# A nanobody on the helical face of a DUF4214 protein

The surface this nanobody covers on a bacterial DUF4214 domain-containing protein is mostly helical, with a tryptophan and a histidine beside a cluster of arginines, and loops along the edge. The structures are all models, so every effect on binding is a prediction rather than a measurement.

Target: MKSALDEQIREFSPVDGSFLPLEGYFEEAFSSADPSEYYDAIFNLFERFPDDDGAGVFWSALHGMEAVGGYEEKLLAYFQRYPSEMTRTMLRRIRNSGVKQIGTTTIEGLL

Starting nanobody: DVQLQASGGGSVQAGGSLRLSCVASQNVSGFDAMGWYRQVPGSQRERVALIYDDEIYYAGSVEGRFTISRDNAKNSIYLQMNNLKPEDSAVYYCRADRVADYWGQGTQVTVSS

Numbering is sequential along each chain, not by an antibody scheme. Edits are always in the binder, and the residues they touch are the target's. Each variant is built on and compared with the reference, the best design so far.

## CDR2 and the arginine cluster

What does aspartate 53 to asparagine do? The binder's Asp53 forms a salt bridge with target Arg95 and a hydrogen bond with Asn96.

Result: Predicted affinity decreases sharply, and no reliable pose emerges. Asparagine is similar in size but neutral, so the charge probably matters.

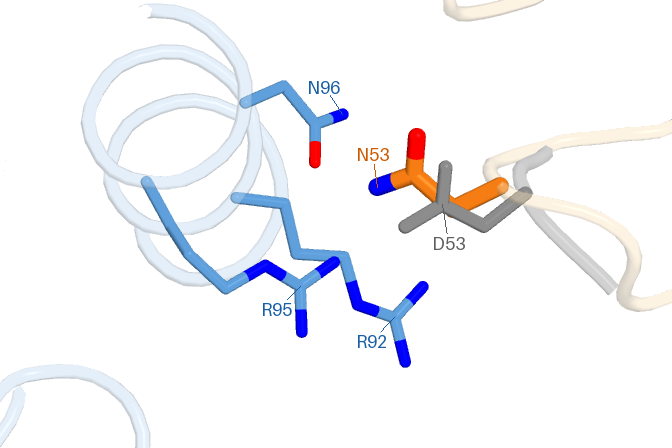
Aspartate 53 to asparagine, overlaid on the reference pose, with the old side chain gray, the new one orange and target Arg92, Arg95 and Asn96 blue. Throughout, dashed lines are the polar contacts of just the one model drawn; the text counts only contacts that most of the models share.

What about tyrosine 52 to aspartate, tyrosine 57 to glutamine, arginine 95 to valine and alanine 100 to histidine? Tyr52 contacts Thr89 and Arg92, Tyr57 grazes Arg92, binder Arg95 rests on Trp59, and Ala100 brushes His63.

Result: The variant ranks far lower. Its placement is uncertain, and no single edit can be blamed.

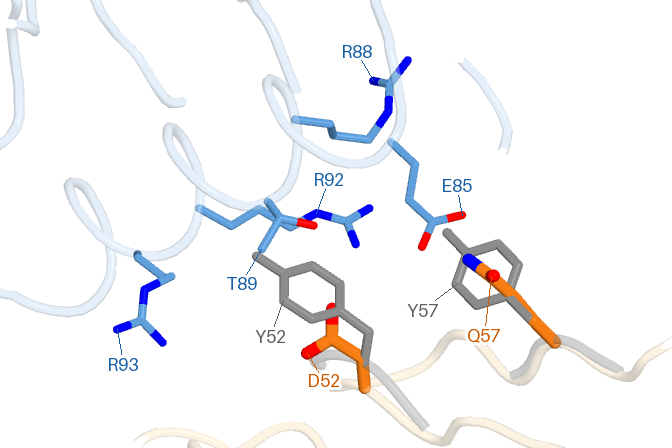
Tyrosine 52 to aspartate and tyrosine 57 to glutamine, overlaid on the reference pose near target Glu85, Thr89 and Arg92.

## Around the target's Trp59 and His63

How do aspartate 32 to glutamate, arginine 95 to tyrosine, valine 99 to threonine and aspartate 101 to asparagine fare together? Asp32 contacts Arg93 and Asn96, binder Arg95 lies against Trp59, and the backbones of Val99 and Asp101 hydrogen-bond to His63.

Result: The set is predicted to weaken binding greatly, with no dependable pose to show why.

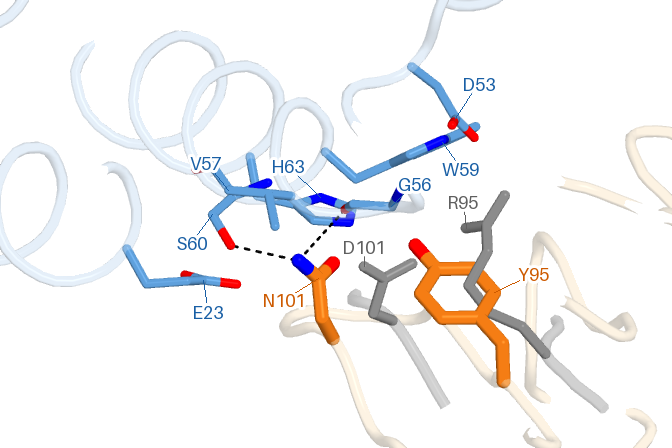
Aspartate 101 to asparagine and arginine 95 to tyrosine, near target Gly56, Trp59 and His63.

What follows from aspartate 97 to tyrosine? This CDR3 aspartate sits against Trp59, hydrogen-bonds to His63 and pairs with Arg93.

Result: The variant ranks much lower and finds no convincing pose. A bulky, neutral ring probably cannot replace a compact acid between these partners.

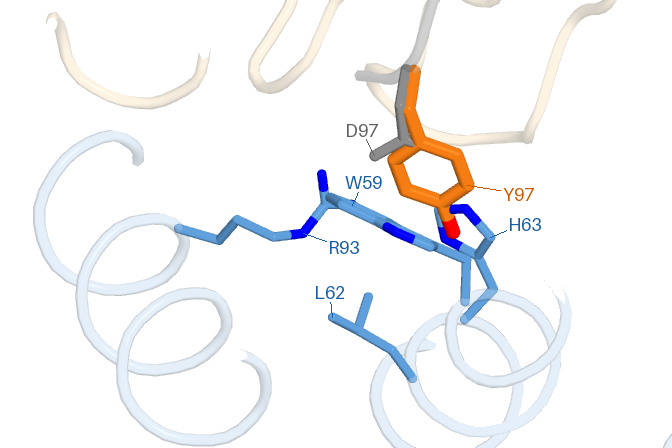
Aspartate 97 to tyrosine, overlaid on the reference pose beside target Trp59, His63 and Arg93.

What happens with alanine 33 to tryptophan? The methyl group of this CDR1 alanine touches Trp59.

Result: Predicted affinity decreases steeply, and the model cannot place the binder with confidence. There is probably no room for the large ring.

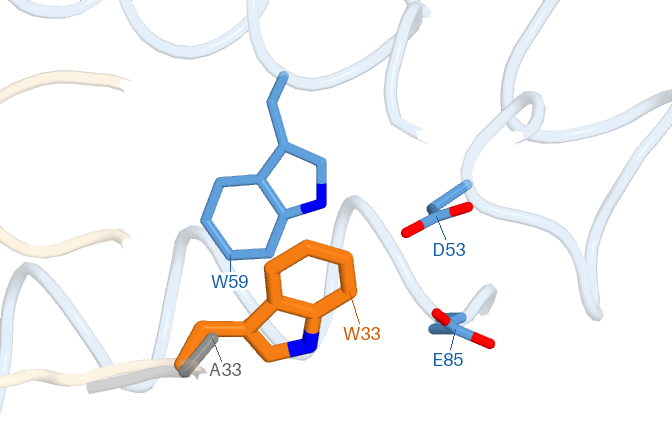
Alanine 33 to tryptophan, overlaid on the reference pose near target Asp53, Trp59 and Glu85.

Does alanine 100 to lysine matter? Ala100, in CDR3, only brushes His63.

Result: It is predicted to strengthen binding greatly, and the variant becomes the reference. Lysine also just brushes His63, but binder Asp101 gains a hydrogen bond there, and Asp97 trades its own for packing. The effect may be indirect, through the loop's shape.

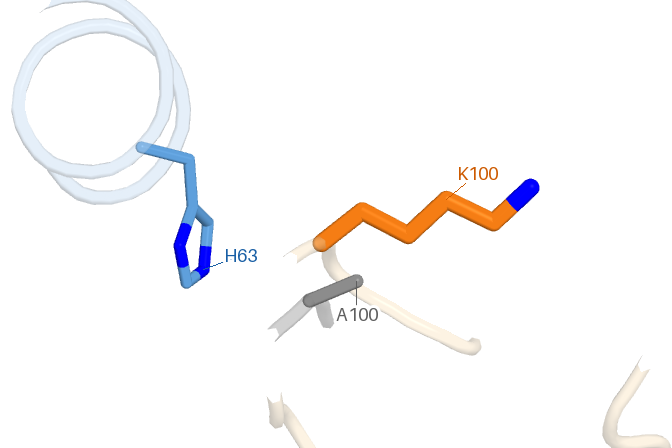
Alanine 100 to lysine, beside target His63.

What comes of tyrosine 52 to phenylalanine, aspartate 97 to proline and lysine 100 to arginine? Tyr52 now contacts Arg92, Arg93 and Asn96, Asp97 touches Trp59, His63 and Arg93, and Lys100 skims His63.

Result: The variant is predicted to bind far more weakly. The binder shifts, with Phe52 reaching Trp59 and Arg100 grazing Glu27. Its positions 53 and 97 lose their salt bridges, which plausibly contributes.

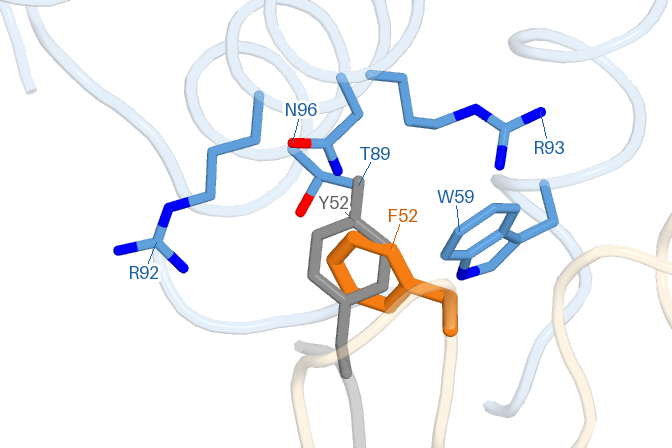
Tyrosine 52 to phenylalanine, among target Trp59, Thr89, Arg92, Arg93 and Asn96.

## From the target's Glu85 to Arg93

What is the effect of tyrosine 57 to lysine? Tyr57, in CDR2, has no lasting contact with the target.

Result: Predicted affinity increases, and Lys57 is carried forward. It lies against Glu85, where a positive charge should suit the acid. The binder's framework also gains packing, with Tyr37 on target Asp53 and Trp103 on Gly56.

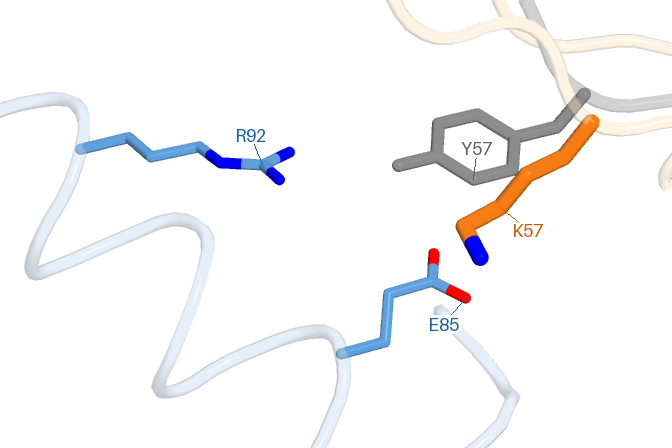
Tyrosine 57 to lysine, near target Glu85 and Arg92.

And aspartate 32 to phenylalanine, aspartate 54 to glycine, arginine 98 to aspartate and valine 99 to threonine? Asp32 pairs with Arg93, Asp54 has no regular partner, Arg98's backbone bonds to Arg93, and Val99 grazes His63.

Result: This variant ranks higher and is the new reference. Phe32 packs against Trp59, Thr89 and Arg93, Thr99's backbone bonds to His63, and Asp98 keeps the backbone bond, while Gly54 stays clear. The ring's packing and a more acidic loop near the arginines could both help, but the credit cannot be divided.

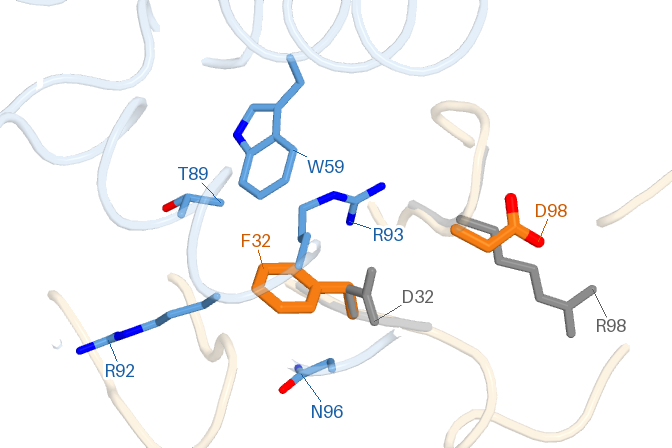
Aspartate 32 to phenylalanine and arginine 98 to aspartate, near target Trp59, Thr89 and Arg93.

How does phenylalanine 32 to leucine compare? The ring lies against Trp59, Thr89 and Arg93.

Result: The edit is predicted to weaken binding substantially. Leucine misses Trp59 and only skims its other neighbours, and binder Asp53 loses its bond to Asn96. A broad, flat ring seems to fill this space better.

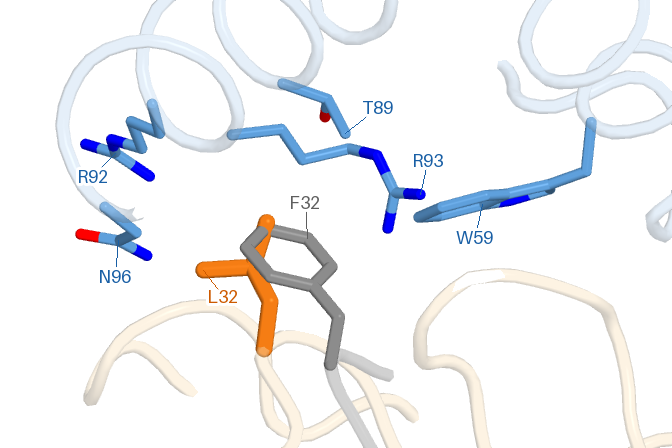
Phenylalanine 32 to leucine, among target Trp59, Thr89, Arg92, Arg93 and Asn96.

## CDR3 and the neighbouring loops

What does aspartate 97 to proline do alone? Asp97 packs against Trp59 and His63, hydrogen-bonds to His63 and pairs with Arg93.

Result: The variant ranks far lower. Proline still touches Trp59 and bonds to His63 through its backbone, and binder Asp98 takes over the salt bridge. However, framework Arg45 loses hold of target Ala55, suggesting that the rearrangement unsettles the wider fit.

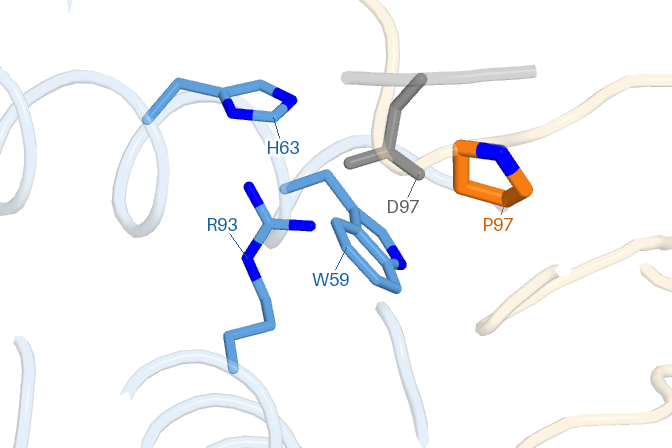
Aspartate 97 to proline, beside target Trp59, His63 and Arg93.

What about phenylalanine 32 to tyrosine, leucine 50 to phenylalanine, aspartate 97 to lysine and threonine 99 to isoleucine? Phe32 and Asp97 both contact Trp59 and Arg93, Leu50 grazes Trp59 and target Asp53, and Thr99 bonds to His63.

Result: Predicted affinity decreases markedly, with no trustworthy pose. Lysine could repel Arg93, though the other edits may contribute.

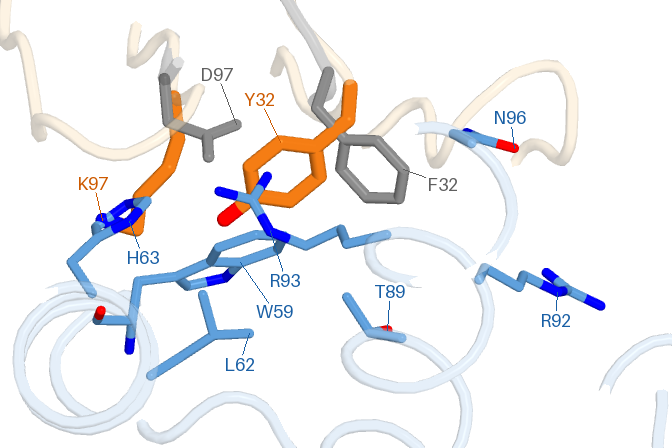
Phenylalanine 32 to tyrosine and aspartate 97 to lysine, overlaid on the reference pose near target Trp59, His63 and Arg93.

How does CDR3 respond to arginine 95 to glycine, aspartate 97 to asparagine, threonine 99 to asparagine and aspartate 101 to glutamate? The first two touch Trp59, the last three bond to His63, and Asp97 also pairs with Arg93.

Result: The variant is predicted to bind much more weakly, and its pose is unresolved. Losing both a packing side chain and a salt bridge is a plausible cause.

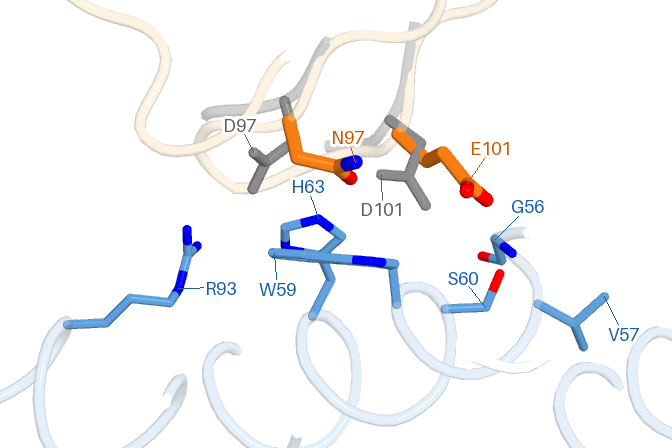
Aspartate 97 to asparagine and aspartate 101 to glutamate, overlaid on the reference pose near target Trp59, His63 and Arg93.

What follows from aspartate 53 to glutamate, arginine 95 to lysine, aspartate 98 to asparagine and aspartate 101 to asparagine? Binder Asp53 contacts target Arg92, Arg95 and Asn96, while the other three touch Trp59, Arg93 and His63, respectively.

Result: Together they rank far lower. Lys95 and Asn98 preserve the contacts at their positions, but Glu53 loses Arg92 and Asn101 loses the bond to His63. Several small mismatches may add up.

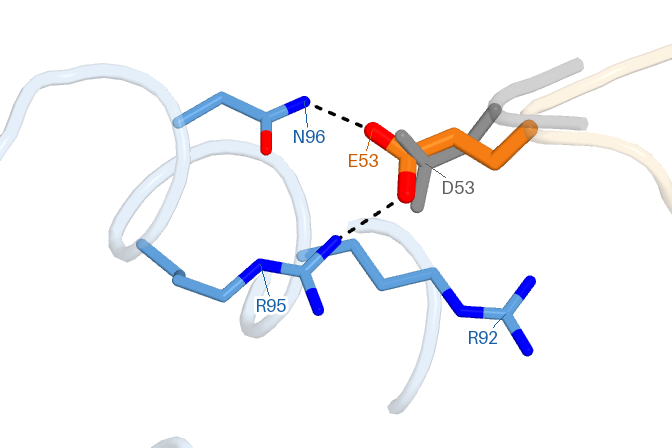
Aspartate 53 to glutamate, facing target Arg92, Arg95 and Asn96.

What happens with threonine 99 to glutamate? Thr99's backbone hydrogen-bonds to His63.

Result: A large decrease in affinity is predicted. The bond disappears, as does binder Asp97's packing on His63. Another acid in this loop may disturb its shape.

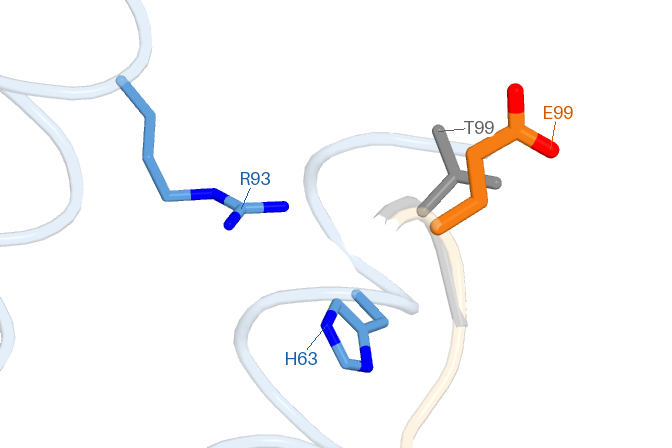
Threonine 99 to glutamate, near target His63 and Arg93.

And lysine 100 to leucine? The lysine makes only glancing contact with His63.

Result: This variant is predicted to bind far more weakly. Leucine touches just as lightly, and binder Asp97 stops packing on His63. Direct contacts do not explain why lysine outranks both leucine and alanine.

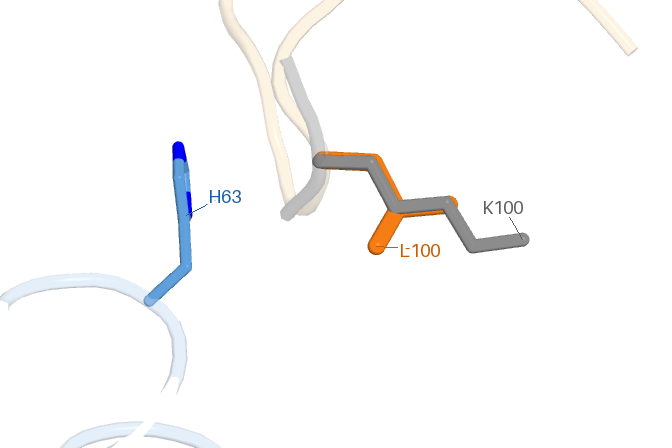
Lysine 100 to leucine, beside target His63.

What comes of glycine 30 to serine, tyrosine 52 to leucine and aspartate 101 to serine? Gly30 has no steady partner, Tyr52 now only grazes Glu85, Thr89 and Arg92, and Asp101 hydrogen-bonds to His63.

Result: Predicted affinity increases, and all three edits are kept. Leu52 packs against Trp59 and Glu85, and binder Phe32 adds Arg92. Ser30 stays clear and Ser101 gives up the hydrogen bond. Closer packing may explain the gain, though no edit is tested alone.

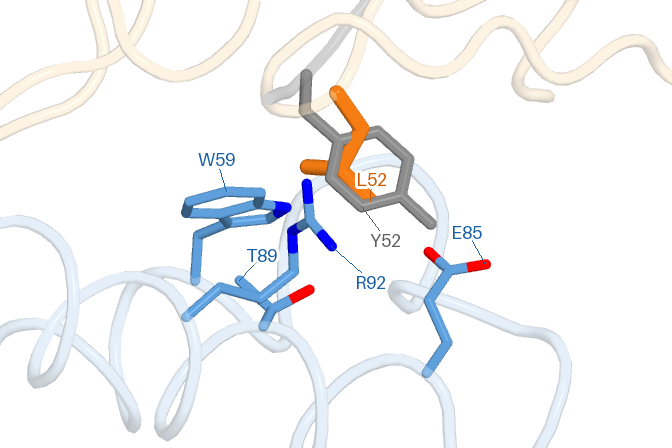
Tyrosine 52 to leucine, among target Trp59, Glu85, Thr89 and Arg92.

## The whole interface

This last reference is the best design overall. It ranks far higher than the start, and its interface is modelled with confidence.

Final nanobody: DVQLQASGGGSVQAGGSLRLSCVASQNVSSFFAMGWYRQVPGSQRERVALILDGEIKYAGSVEGRFTISRDNAKNSIYLQMNNLKPEDSAVYYCRADDTKSYWGQGTQVTVSS

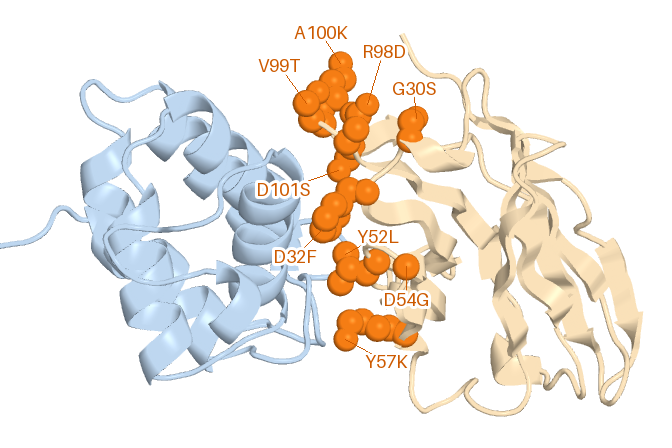
The final complex, with the target pale blue, the binder pale orange and side chains that differ from the start as orange spheres.

The predictions favor close packing around the target's Trp59, supplied by the binder's Phe32, small Ala33, Leu52 and Arg95. They favor aspartates facing the target's arginines: binder Asp53 for Arg92 and Arg95, and Asp97 for Arg93, with a hydrogen bond to His63 as well.

Lysine suits binder position 57, beside target Glu85, and position 100, for less clear reasons. The backbones of binder Asp98 and Thr99 hold Arg93 and His63. The unedited framework residues Tyr37, Gln44, Arg45 and Arg47 cover the target's loops, with Arg47 pairing with target Asp53 and Glu85.

In the binder, the models argue against removing the charge at 53 or 97, adding a bulky ring at 33, placing glutamate at 99, or using leucine at 32 or 100.